Substitutions in a minibinder against the acetolactate synthase small subunit

Our starting design is a 68-residue minibinder modelled against the small subunit of a bacterial acetolactate synthase.

Target sequence: MSVTNAAILKLTVKNHPGVLSHVCGLFARRAYNLEGVMVRPVRDASHLSRMWLLVNEEDRLIQLIRQTEKLADVISVEQHPMKGSAFEATQEYFI

Starting design: SEAEERARRLVELSEEAYVELDEDFTPDPNEPFEATLLMPLSPHSAKLLTVVRDGDRYTLTRRILPLQ

Backbone model:
């Protein structure tokens, strides 16, 4: 598996075209590996979505979080306290 | 079928992931369920999986999604 010290980031974003590609692009520009994404609309707030990002925990993560918070359509970023083992298991379905 | 069984397993994992990740998510077997998962392939493309439960039917679809 490519995820060895997994961390989960929870984002609340405006549901605008391109928000996902902007988030993915930031990680790519910083050469920070983004292993997977899960997205749901926020219940009773259709203009908002939640994203969960599966990443490896590295020394640079805090700085990446601050950079992600500055993206135009990103309202908040927090590191999720859960281990995310079910989320990690979904990755095998991409093969 | 193998394809429907694969879709069912991904629905179950996705529900479990949402229970882990979203404190306001409560699974409801009487409601349709849909999950979207994405894996970046490059800075400008990603693989997207959509899995659906509707009644006793399960489907999984895959597509390549361009990124900017």
């Amino acid at each position: 598996m490519s995820v060895t010290n997994a961390a989960i980031l929870k984002l609340t974003v405006k549901n605008h075209p391109g928000v996902l590609s902007h988030v993915c692009g930031l990680f790519a520009r910083r050469a920070y590996n983004l292993e997977g994404v899960m997205v749901r609309p926020v219940r009773d707030a259709s203009h908002l979505s939640r994203m969960w990002l599966l990443v490896n925990e590295e020394d640079r993560l805090i700085q990446l979080i601050r950079q992600t918070e500055k993206l135009a359509d990103v309202i908040s970023v927090e590191q999720h306290p859960m281990k995310g083992s079910a989320f990690e298991a979904t990755q095998e379905y991409f093969i | 079928s193998e394809a429907e069984e694969r879709a069912r397993r991904l629905v179950e994992l996705s529900e479990e992931a949402y229970v882990e990740l979203d404190e306001d998510f409560t699974p409801d077997p009487n409601e349709p369920f849909e999950a979207t998962l994405l894996m970046p392939l490059s800075p400008h493309s990603a693989k997207l999986l959509t899995v659906v439960r509707d009644g006793d039917r399960y489907t999984l679809t895959r597509r390549i999604l361009p990124l900017q």

All structures and binding effects here are computed, not measured. Target residues are always marked as such; the rest are the binder's.

The binder's helix lays L10 and L13 against target T90 and Y93, and Y18 and L21 against target W52. Its first strand pairs with the target's through the backbones of binder L38 and target V37, while L37, M39, K47 and L49 gather around target F94. This is our first working design.

Q: Should we expect L21S to leave binding intact, or change it?

A: Change it, for the worse, by prediction. This helix leucine touches target I8, W52, H80 and F87. Serine keeps only the tryptophan contact and loses the backbone hydrogen bonds, probably being too small and polar for this largely hydrophobic pocket.

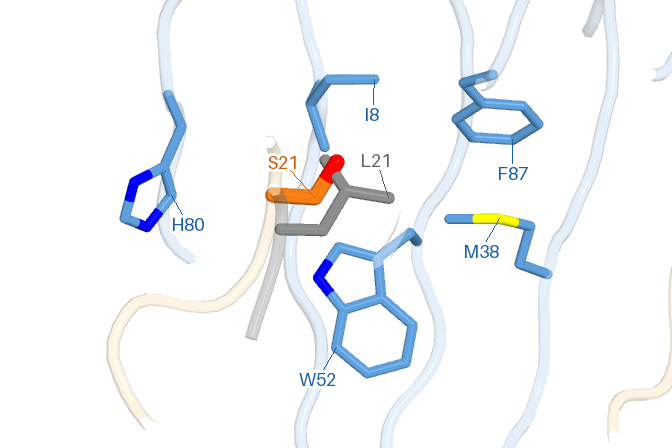
L21S, with the old side chain gray, the new one orange, and target I8, W52, H80 and F87 blue. The close-ups each come from a single predicted structure, whose polar contacts are dashed; the text goes by what most predictions agree on, which may be fewer bonds.

Q: Does L10E favour or disfavour binding?

A: It strongly disfavours predicted binding. Leucine rests on target T90 and Y93, whereas the variant cannot be placed reliably. Burying a charge between the helices is a plausible cause.

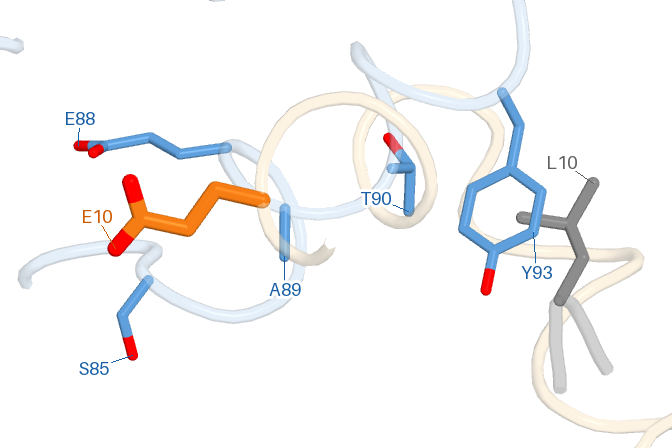
L10E, laid onto the working design's pose, near target T90 and Y93.

Q: What happens to binding with L10W+P43Y?

A: It likely drops sharply. W10 trades target T90 for target F94, and loop residue Y43 only grazes target A28, where proline packed. Tryptophan may be too bulky, but this trial cannot separate the substitutions.

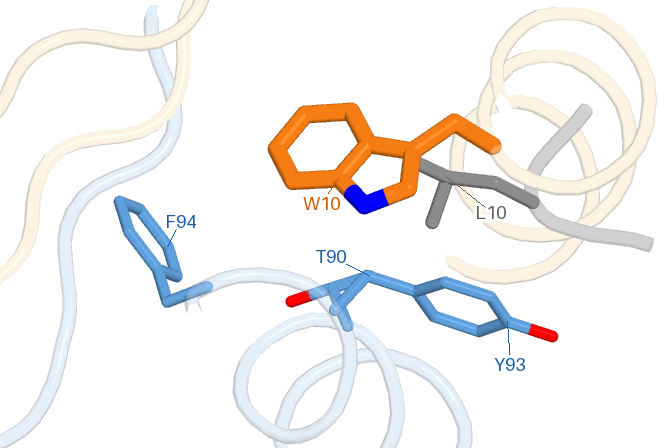
L10W beside target T90, Y93 and F94.

Q: What is the expected outcome of Q68L?

A: Probably unchanged binding. Either side chain at the binder's tail hardly reaches target S21, so its chemistry seems to matter little. Q68 stays.

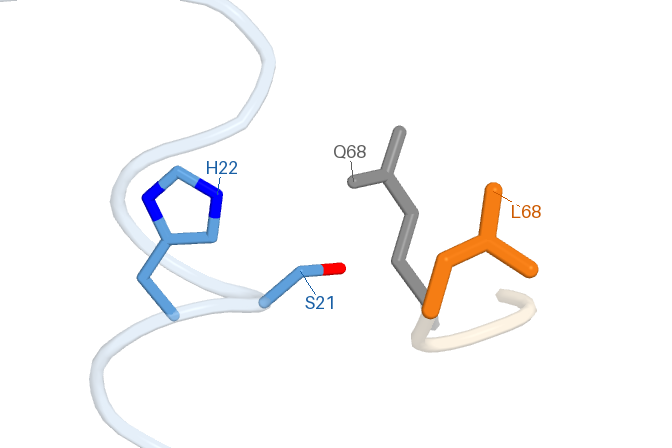
Q68L near target S21 and H22.

Q: Is M39D likely to gain or lose affinity?

A: It is predicted to lose a great deal. Methionine on the first strand lies against target F94; with aspartate, no dependable pose emerges. A short, charged side chain is presumably a poor partner for that ring.

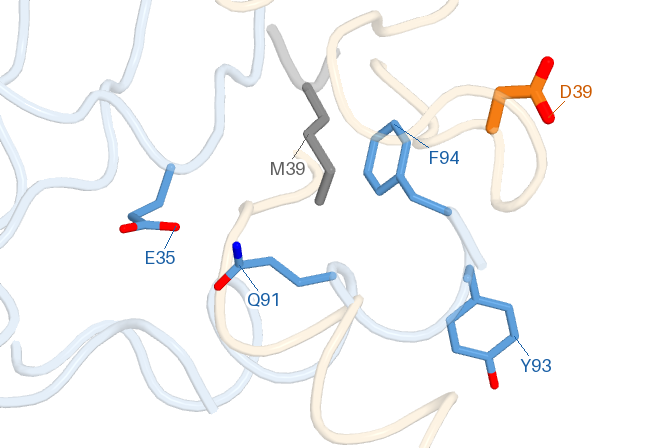
M39D, superposed on the working design's pose, near target Q91 and F94.

Q: Your verdict on F25D: a help, a hindrance, or neither?

A: Neither, in the prediction. This loop position exchanges packing against target R40 for salt bridges to target R40 and R43, while hydrogen bonds at L21 disappear. Gains and losses may cancel, and F25 stays.

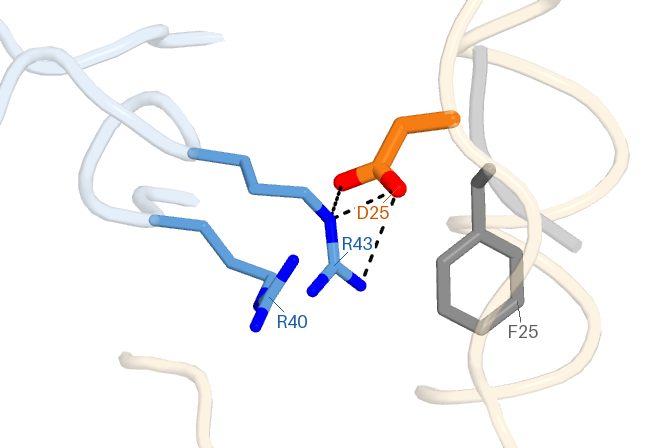
F25D with target R40 and R43.

Q: Should we expect T36I+L49E to leave binding intact?

A: No, predicted binding is much worse. I36 gains a backbone hydrogen bond to target V39. On the second strand, however, E49 gives up leucine's packing against target Y93 and F94. Charge beside those rings is a reasonable suspect, though the substitutions come together.

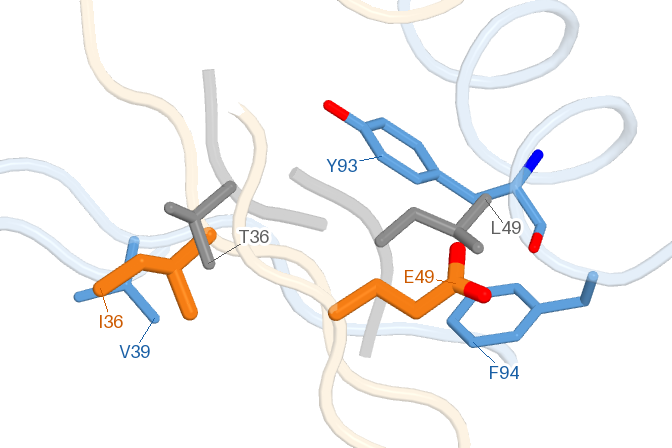
T36I+L49E with target V39, Y93 and F94.

Q: Does E20Y+L49V favour or disfavour binding?

A: It disfavours binding in the model. Helix position 20 moves its hydrogen bonds from target S85 and A86 to the backbone of target P81 and K83. The shorter V49 keeps target F94 but loses target Y93. Either change could be responsible.

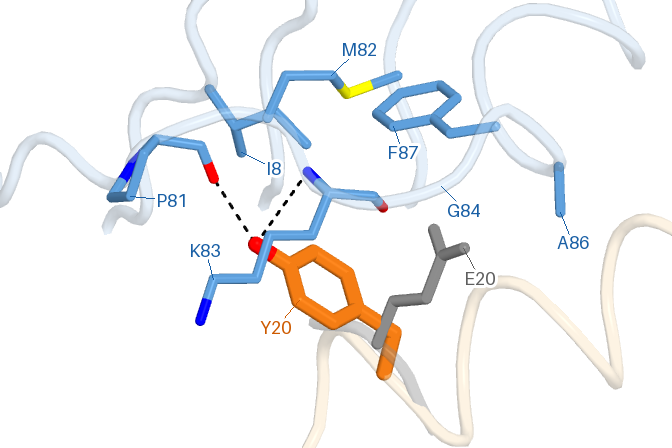
E20Y among target P81, K83 and A86.

Q: What happens to binding with P43W?

A: It is expected to stay put. Proline leans on target A28 and tryptophan merely brushes it, suggesting that this loop contact contributes little. We keep proline.

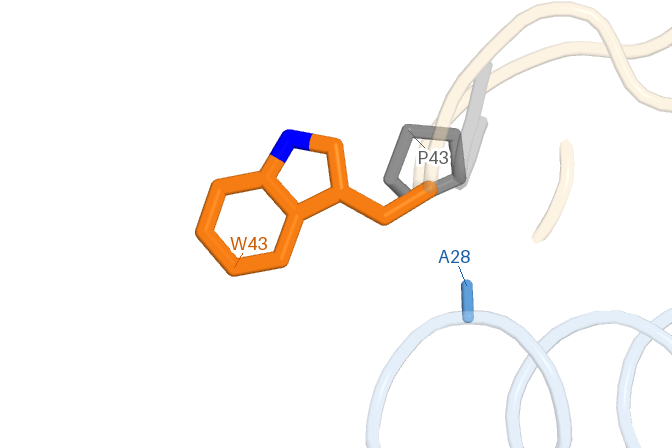
P43W beside target A28.

Q: What is the expected outcome of L13N?

A: Probably greatly diminished binding. L13 nestles against target A89, T90 and Y93, and the variant has no trustworthy pose. Asparagine is neutral, so even uncharged polarity seems costly at this helix position.

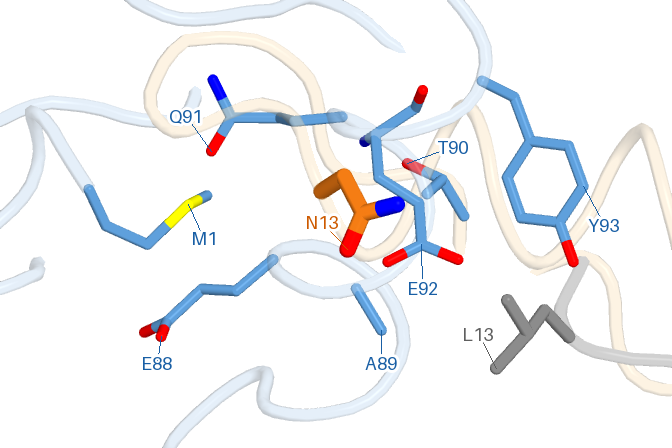
L13N, overlaid on the working design's pose, near target A89, T90 and Y93.

Q: Is L21F likely to gain or lose affinity?

A: Lose it, the prediction says. Phenylalanine still meets target I8, W52 and F87, but the backbone hydrogen bonds go, and neighbouring E20 lets go of target A86. Taken with serine, this suggests that shape matters as well as hydrophobicity.

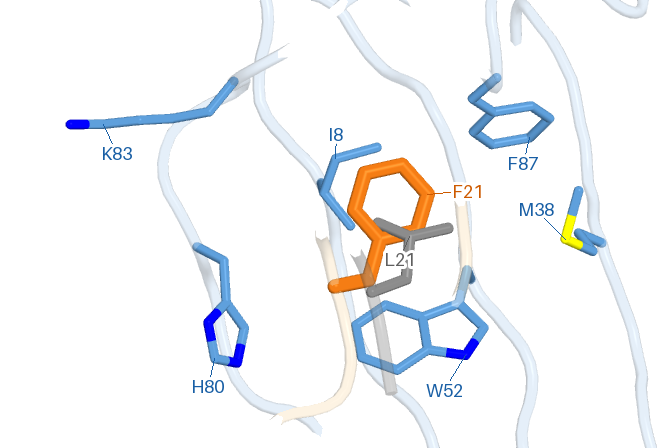
L21F among target I8, W52, H80 and F87.

Q: Is L49Y a help, a hindrance, or neither?

A: Neither, as modelled. Tyrosine retains target F94 and hydrogen-bonds to the backbone of target I95, but loses target Y93, while K47 parts from target F94. It looks like an even trade, and L49 stays.

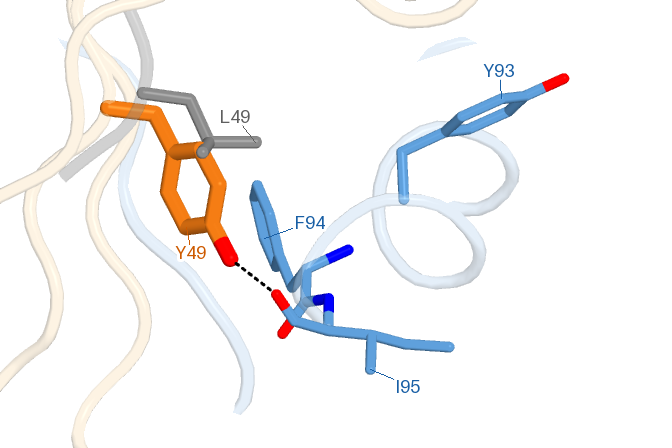
L49Y with target Y93, F94 and I95.

Q: Should we expect L38A to leave binding intact, or change it?

A: Change it, for the better, by prediction. Alanine drops leucine's contact with target L20 but keeps the strand pairing with target V37, and L65 now settles against target L20 and S21. The smaller side chain may let the sheet seat better. L38A enters the working design.

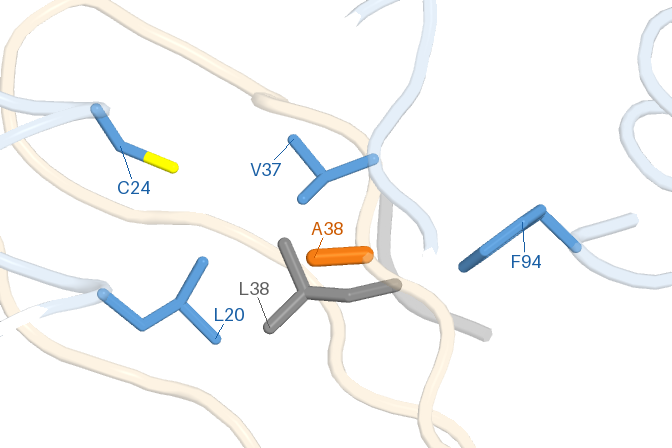
L38A with target L20, C24 and V37.

Q: Does R9V+A38M favour or disfavour binding?

A: It disfavours predicted binding. On the helix, V9 packs against target Y93, which arginine scarcely reached. Binder M38 extends to target L20 and C24, while L65 loses target L20. That fits a preference for a small residue at 38, though R9V may share the blame. Neither is kept.

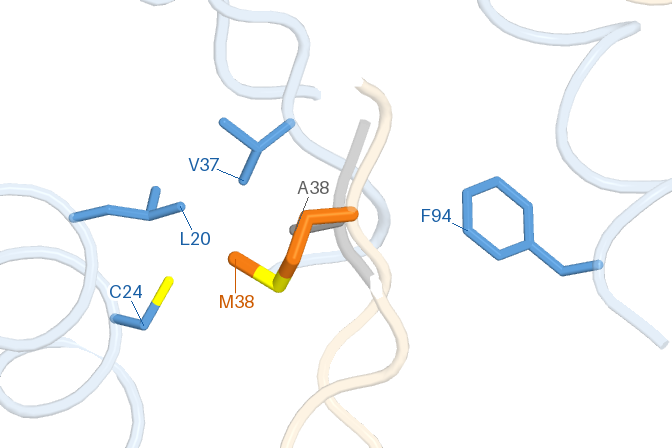
A38M with target L20, C24 and V37.

Q: What happens to binding with L48V?

A: It is expected to go up. Both side chains only skim target L20 from the second strand, so direct contact does not explain the gain. The effect may be indirect: A38 now meets target L20, and R6 and R9 gain contacts with target Y93. We carry L48V forward.

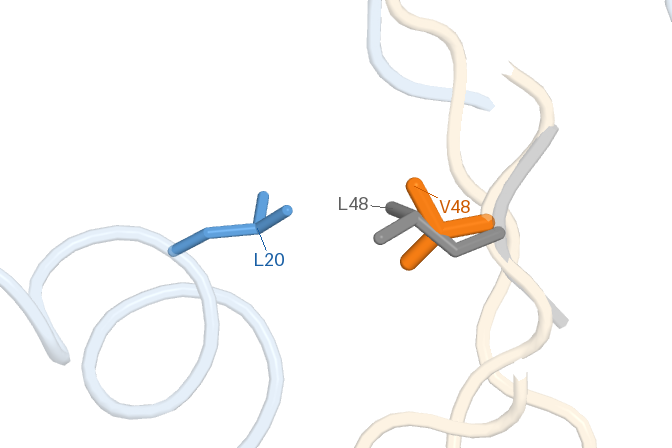
L48V near target L20.

Q: What is the expected outcome of V48Y?

A: Probably diminished binding. Tyrosine makes only glancing contact with target L20 and F94. The contacts R6 and R9 just gained vanish, as does the hydrogen bond from Y18 to target V39. Bulk here may shift the binder, and valine stays.

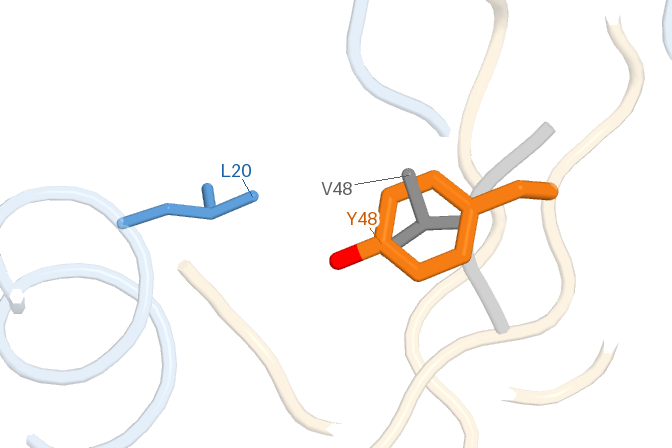
V48Y near target L20.

Q: Is S14W likely to gain or lose affinity?

A: It is predicted to lose heavily. Serine sits just at the reach of target M38 and T90. Tryptophan packs against that threonine while L10 and L13 lose it, as though the ring wedges the helices apart.

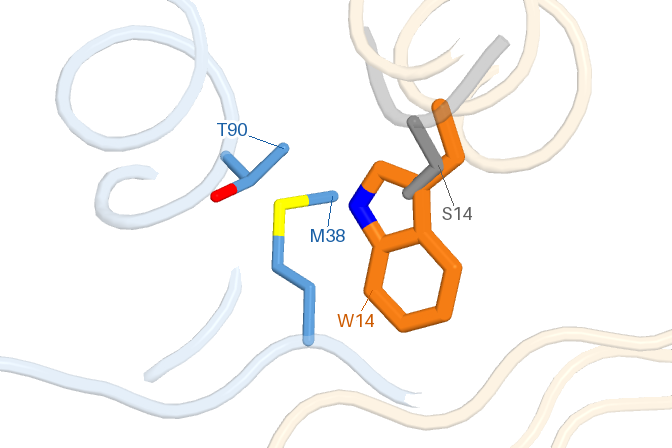
S14W with target M38 and T90.

Q: Your verdict on Y18L+L21I: a help, a hindrance, or neither?

A: A predicted help. L18 keeps tyrosine's packing against target M38, R40 and W52, without its hydrogen bond to target V39. I21 preserves leucine's contacts and adds target M82. Meanwhile target R40 leaves F25 and meets F33, E34 and A35. These aliphatic shapes may fit better, though neither earns the credit alone. Both join the working design.

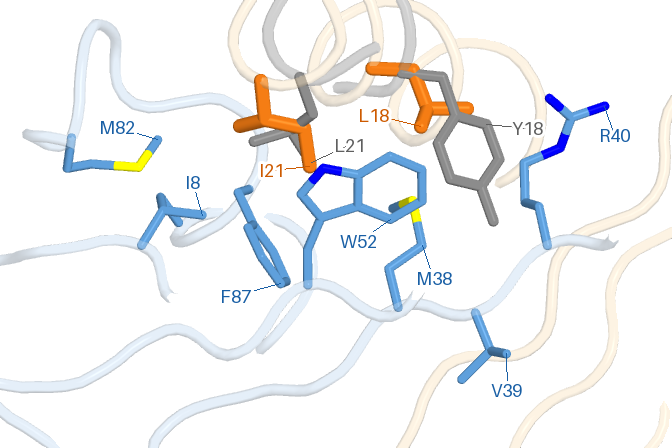
Y18L+L21I among target M38, R40, W52 and M82.

Q: Should we expect K47E to leave binding intact, or change it?

A: Leave it intact, as computed. This second-strand position still touches target F94, while its hydrogen bond moves from that residue's backbone to that of target I95. The sign of the charge seems unimportant, and K47 stays.

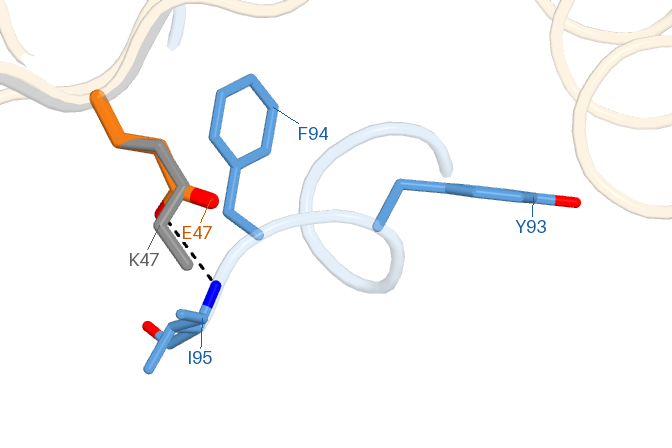
K47E with target Y93, F94 and I95.

The best design overall carries Y18L+L21I+L38A+L48V. Its predicted binding is far better than the starting design's, and its interface is modelled with confidence.

Final design: SEAEERARRLVELSEEALVEIDEDFTPDPNEPFEATLAMPLSPHSAKVLTVVRDGDRYTLTRRILPLQ

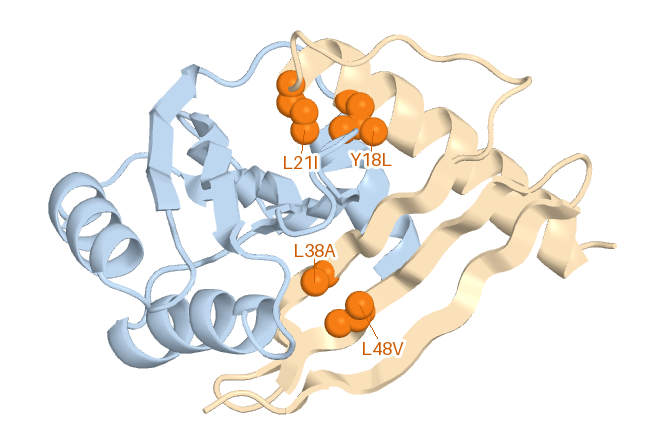
The final complex, target pale blue and binder pale orange, with Y18L+L21I+L38A+L48V as orange spheres.

For this target, the predictions favour hydrophobic cover for its last helix: L10 and L13 against target T90 and Y93, and L37, M39 and L49 around target F94, with tyrosine tolerated at 49. Around target W52 they favour the aliphatic pair L18 and I21. They also favour backbone pairing from T36 and A38 to target V39 and V37, with compact alanine at 38 and valine at 48 sharing target L20 with L65.

They argue against acidic residues at binder positions 10 and 39, and possibly 49; asparagine at 13; serine or phenylalanine at 21; and large aromatic rings at 14 and 48. Positions 25, 43, 47 and 68 tolerate the single substitutions tried, and even new salt bridges at 25 bring no predicted gain. Nonpolar side chains sized to the space available appear to count for more.